This site on the bacterial Smr domain-containing protein posed a mixed chemical problem: an acidic helix lay beside hydrophobic side chains and a proline-rich loop. A binder had to cover the greasy surface without leaving nearby charges and backbone groups buried and unpaired.

Target: MGLGRATFRHSRHSGIAAVSDPHPVPIGPEFDLHSFAPRDIPDVVDAYLQEAHALGLREVRLVHGRGIGVQRARVQQVLHAHPLVSSYRDDPRAHLGATLATLRD

Starting nanobody: QVQLQESGGGLVQAGGSLRLSCAASGITISNSMVAWYRQTPGKQRERIAIIFRDGSINYVDSVKGRFTISRDDAKNTMYLQMNSLIPEDTAVYYCNLVYIANGRLGSFWGRGTQVTVSS

All structures and binding outcomes here were predicted, not measured. Numbering is sequential along each chain rather than by an antibody scheme. Each mutation was made on the best design so far, called the reference.

## Design 1: Phe52

Mutating phenylalanine 52 to valine in CDR2 lowered predicted affinity. The ring had only grazed the target's Asp46 and Gln50, yet the variant could not be placed reliably. Such light contacts did not explain the loss.

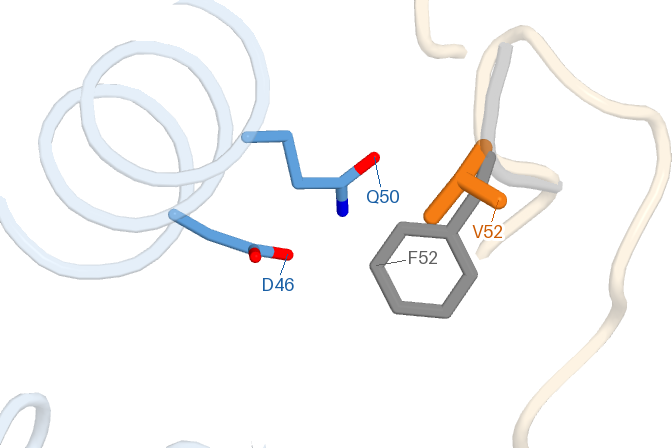
Phenylalanine 52 to valine, overlaid on the reference pose near Asp46 and Gln50, with the old side chain gray, the new one orange and target residues blue. Throughout, dashed lines are the polar contacts of just the one model drawn; only those that persist from model to model count as bonds in the text.

## Design 2: Arg104

With arginine 104 to isoleucine in CDR3, the design ranked far lower. Arginine had lain along target Pro24, Val25 and Pro26, hydrogen bonding to the Pro24 backbone. No dependable pose emerged with isoleucine, perhaps because it lacked that reach and a side-chain donor.

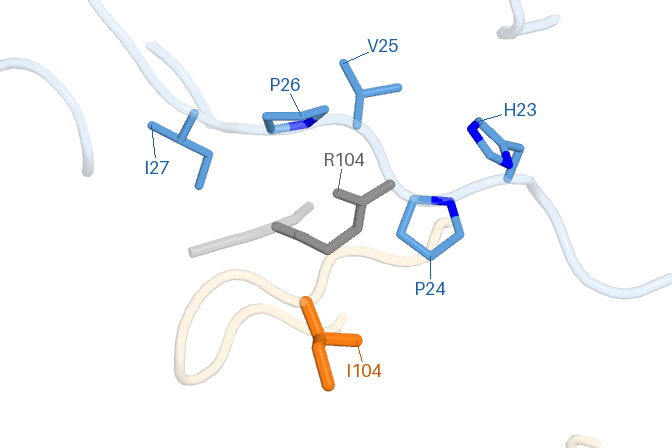
Arginine 104 to isoleucine, overlaid on the reference pose beside target His23 through Ile27.

## Design 3: Ile100

Changing isoleucine 100 to asparagine in CDR3 made binding far less likely, by the model. Isoleucine had rested against target Ile27 and Glu51, whereas the variant had no convincing placement. A polar amide probably suited that packing role poorly.

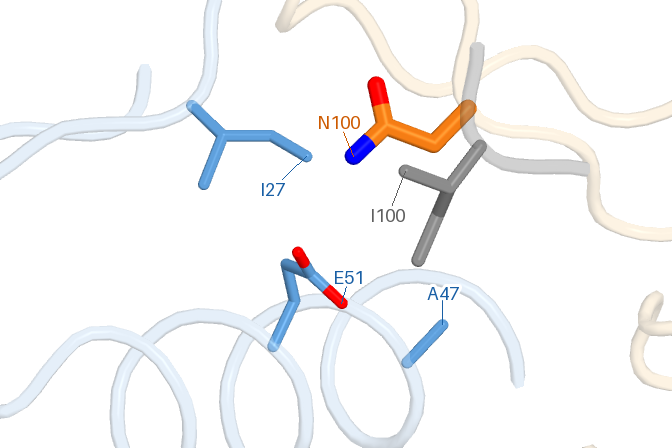
Isoleucine 100 to asparagine, overlaid on the reference pose near target Ile27, Ala47 and Glu51.

## Design 4: Val98

Valine 98 to isoleucine in CDR3 raised predicted affinity and was carried forward. Valine had only brushed target Asp43 and Ala47, while isoleucine, one carbon larger, packed against Asp43 and Val44. The binder's Leu105 also gained contact with target Phe36, suggesting a snugger fit.

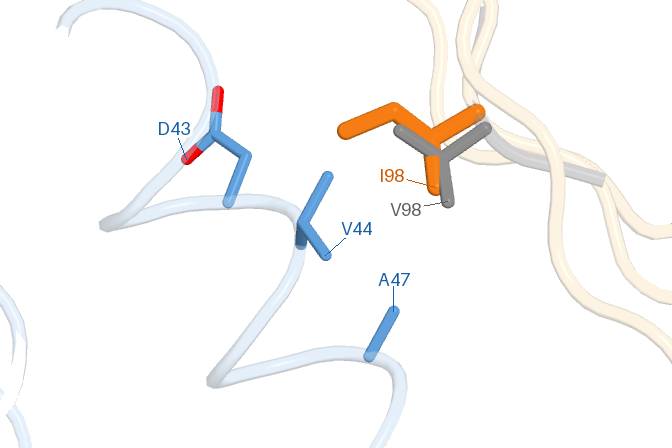
Valine 98 to isoleucine beside target Asp43, Val44 and Ala47.

## Design 5: Tyr99

The design carrying tyrosine 99 to arginine in CDR3 was predicted to bind far more weakly. Its placement was uncertain, and since tyrosine had made no consistent target contact, the interface offered no direct explanation.

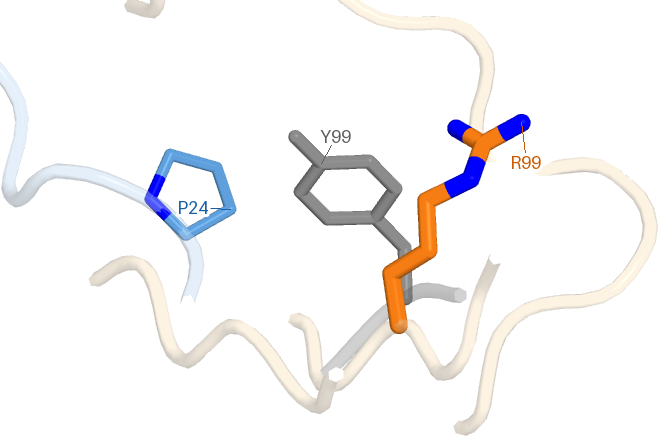
Tyrosine 99 to arginine, overlaid on the reference pose near target Pro24.

## Design 6: Met33

Methionine 33 to arginine in CDR1 ranked higher and became the reference. Methionine had leaned on target Asp43 and Ala47. Arginine kept the Ala47 contact and formed a salt bridge with Asp46, so it likely helped by bringing a positive charge to the acidic helix on a chain that could still pack.

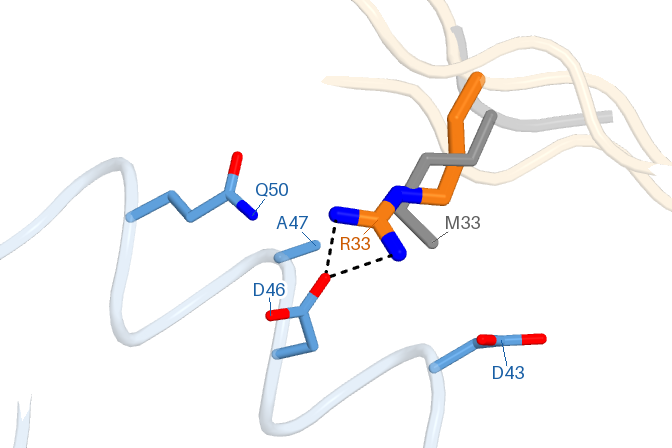
Methionine 33 to arginine beside target Asp43, Asp46, Ala47 and Gln50.

## Design 7: Arg33

Mutating arginine 33 to glycine left predicted affinity far lower. It removed the side chain that had paired with target Asp46 and covered Ala47, and no reliable pose remained. Added CDR1 flexibility may also have contributed.

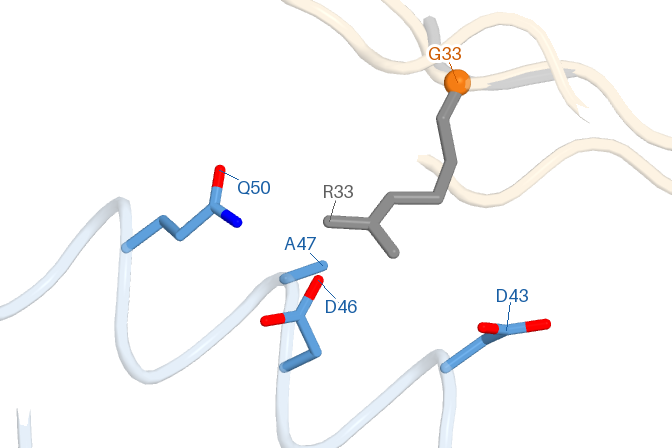
Arginine 33 to glycine, overlaid on the reference pose near target Asp43, Asp46, Ala47 and Gln50.

## Design 8: Gly106

Glycine 106 to leucine in CDR3 ranked far lower. Glycine had just skimmed target Pro24, and the variant could not be positioned with confidence. Leucine may have crowded the interface or disfavored a backbone shape open to glycine.

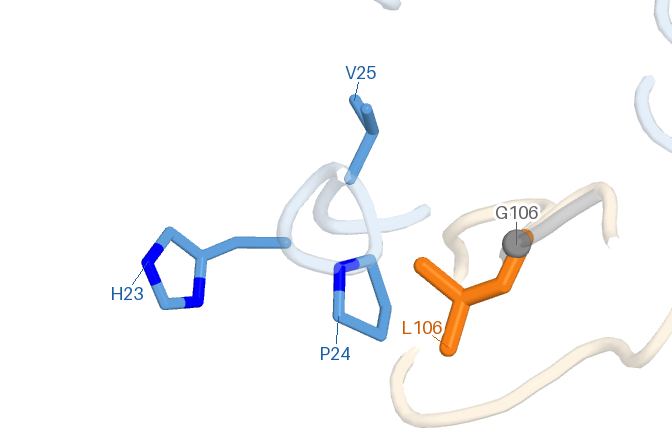
Glycine 106 to leucine, overlaid on the reference pose near target His23, Pro24 and Val25.

## Design 9: Leu105

With leucine 105 to proline in CDR3, the model judged binding far less likely. Leucine had nestled among target Ile27, Phe31, Phe36, Val44, Ala47 and Tyr48 while its backbone hydrogen bonded to that of Val25. The variant had no credible pose. Proline, with a short ring and no backbone NH, plausibly disrupted both packing and pairing.

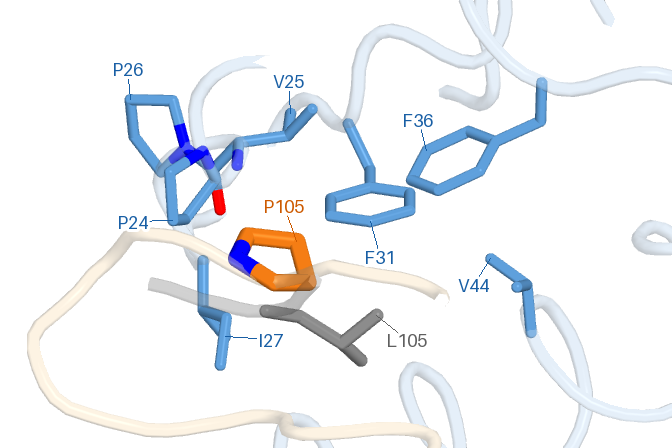
Leucine 105 to proline, overlaid on the reference pose near target Val25, Ile27, Phe31, Phe36 and Val44.

## Design 10: Tyr99

Tyrosine 99 to arginine, now on the reference containing Arg33, lowered predicted affinity. Neither side chain held a steady target contact, but the pose shifted. Binder Arg104 lost its hold on target Pro24, and binder Gly103 switched its backbone bond from target Ile27 to Val25. New helix contacts from binder Arg33 apparently did not compensate. Tyrosine may have helped indirectly by shaping CDR3.

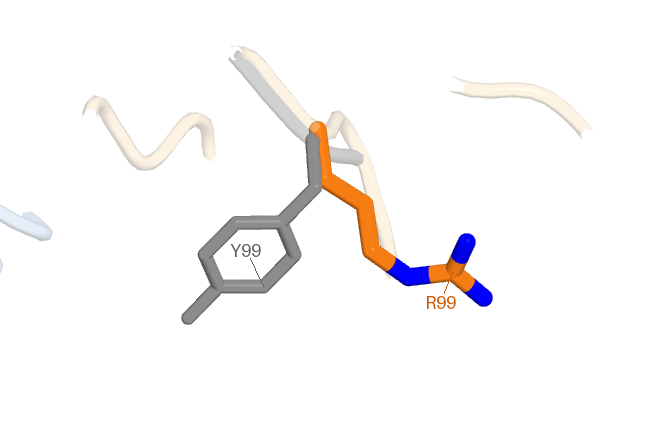
Tyrosine 99 to arginine, with the reference binder overlaid on the new pose and no target residue close enough to draw.

## Design 11: Leu105

The design with leucine 105 to isoleucine was predicted to bind more tightly and became the reference. Isoleucine kept the backbone bond to target Val25 and the packing with Ile27, Phe31, Ala47 and Tyr48, but gave up Phe36 and Val44. As the pose shifted, binder Arg33 and Ser107 gained packing against target Asp46 and Asp40, respectively, while binder Ile98 lost target Val44. Better seating along the helix was one possible cause, though these mixed changes did not settle it.

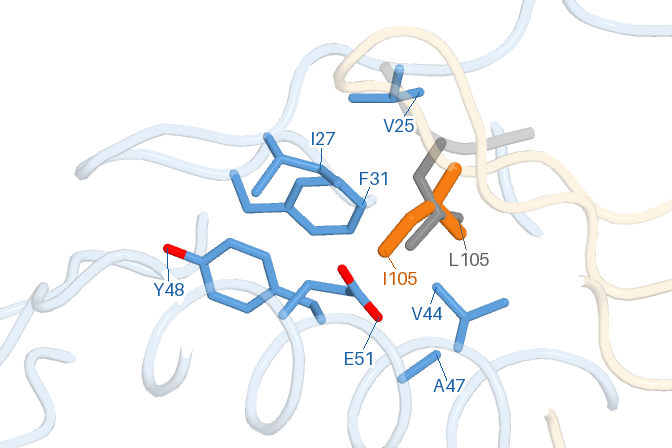
Leucine 105 to isoleucine among target Val25, Ile27, Phe31, Val44, Ala47 and Tyr48.

## Design 12: Gly103

Glycine 103 to alanine in CDR3 left predicted affinity about the same, and the reference kept glycine. Both residues made the backbone hydrogen bond to target Ile27, and the extra methyl added no contact.

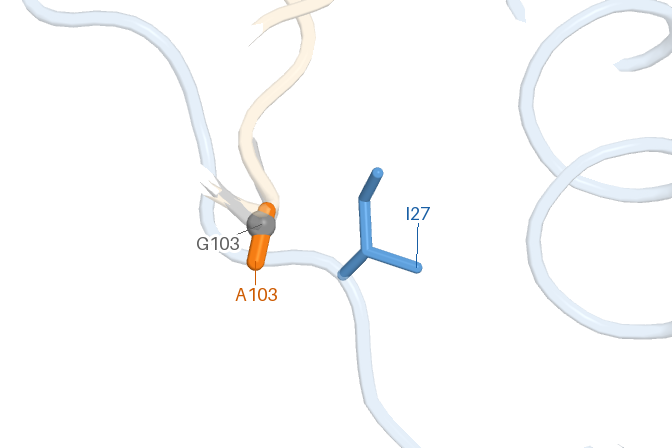
Glycine 103 to alanine beside target Ile27.

## Design 13: Arg33

Arginine 33 to alanine ranked far lower. Alanine made no lasting target contact, so losing the salt bridge to Asp46 and the packing there and at Ala47 was the likely cause. The pose also moved, bringing binder Trp109 against target Asp40 and taking binder Tyr99 off target Pro24, which it had touched in this reference.

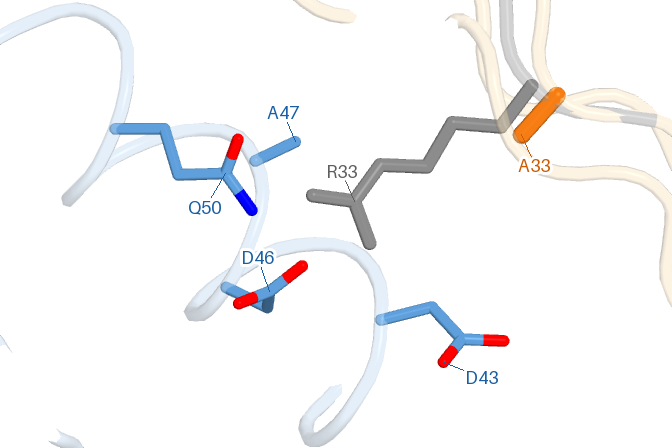
Arginine 33 to alanine near target Asp43, Asp46, Ala47 and Gln50.

## Design 14: Gly106

Changing glycine 106 to aspartate gave far lower predicted affinity. Glycine had lightly touched target Pro24 and Phe36, and aspartate only grazed Phe36. In the shifted pose, binder Ile98 regained target Val44, but binder Arg33 and Tyr99 lost packing, and binder Gly103 traded target Ile27 for Val25. With both leucine and aspartate faring badly, the constraint was probably space or backbone geometry.

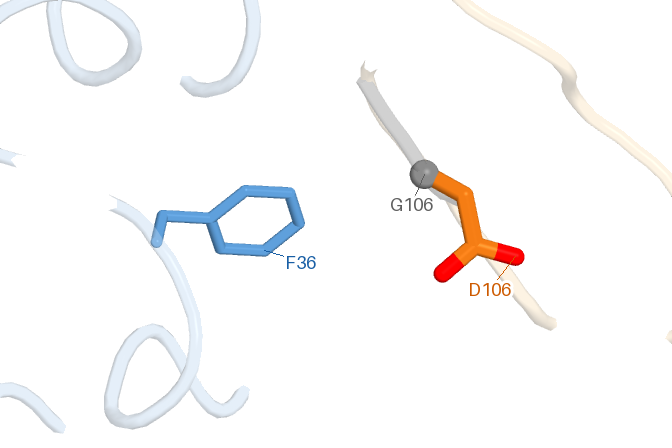
Glycine 106 to aspartate near target Phe36, with the reference binder overlaid on the new pose.

## Design 15: Arg33

With arginine 33 to threonine, the nanobody was predicted to bind far more weakly. Threonine held neither Asp46 nor Ala47 of the target, although a shift again packed binder Trp109 against target Asp40. Like glycine and alanine, it seemed to lack the necessary reach and charge.

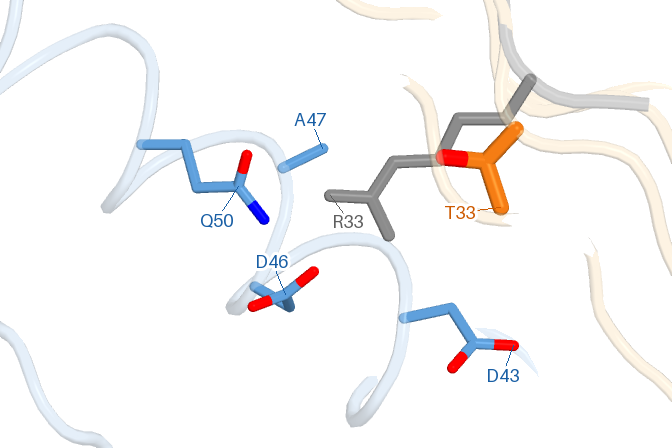
Arginine 33 to threonine near target Asp43, Asp46, Ala47 and Gln50.

## Design 16: Ser107

Serine 107 to phenylalanine in CDR3 made binding far less likely, by the model. The ring kept serine's packing with target Phe36 and Asp40 and added Val44, but lost the hydrogen bond to Asp40. The pose moved, and although binder Ile100 reached target Ala47, binder Trp109 lost its own bond to target Asp40 and its contact with Arg39. Extra packing apparently could not repay depriving that carboxylate of its partners.

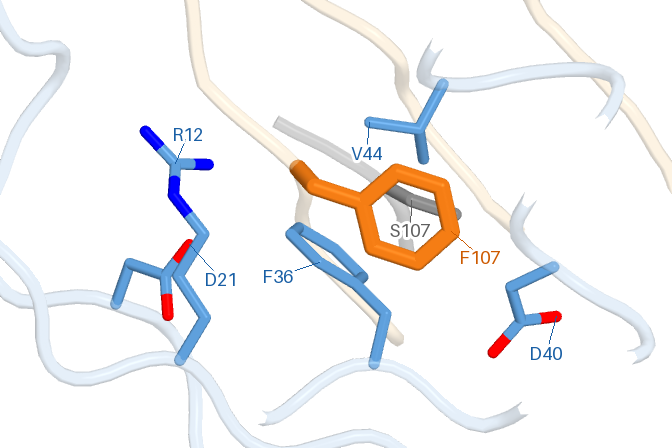
Serine 107 to phenylalanine near target Arg12, Asp21, Phe36, Asp40 and Val44.

## What the predictions favored

The best design was design 11, which combined methionine 33 to arginine, valine 98 to isoleucine and leucine 105 to isoleucine. It ranked far higher than the start, with a confidently predicted interface.

Final nanobody: QVQLQESGGGLVQAGGSLRLSCAASGITISNSRVAWYRQTPGKQRERIAIIFRDGSINYVDSVKGRFTISRDDAKNTMYLQMNSLIPEDTAVYYCNLIYIANGRIGSFWGRGTQVTVSS

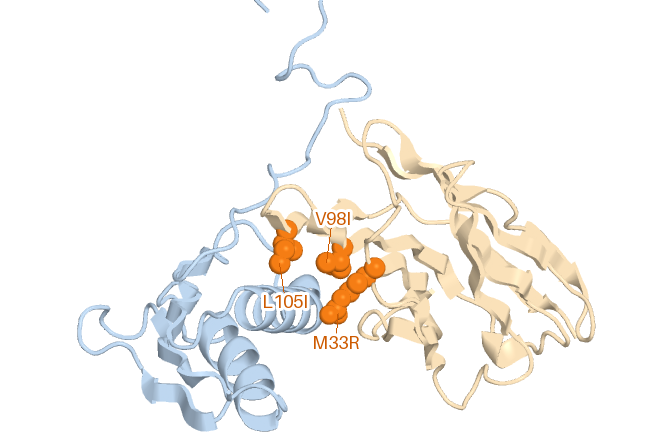
The final complex, with the target pale blue, the binder pale orange and the mutated side chains Arg33, Ile98 and Ile105 as orange spheres.

CDR3 carried much of the interface. The predictions favored isoleucine at binder positions 98, 100 and 105, the last lodged in the target's hydrophobic patch. Along the target's loop, they favored arginine at binder position 104, flanked by backbone hydrogen bonds from 103 and 105.

Against the acidic helix, they favored long positive side chains and hydrogen bond donors: binder Arg33 for target Asp46, and binder Ser107 and Trp109 for target Asp40. Binder Tyr37 and Arg47 also engaged target Asp43, and binder Arg53 paired with target Glu51, though these, like Trp109, were never varied.

On the binder, the predictions argued against short residues at 33, valine at 52, arginine at 99, asparagine at 100, isoleucine at 104, proline at 105 and a bulky ring at 107. Position 103 tolerated alanine, while 106 was best left as glycine.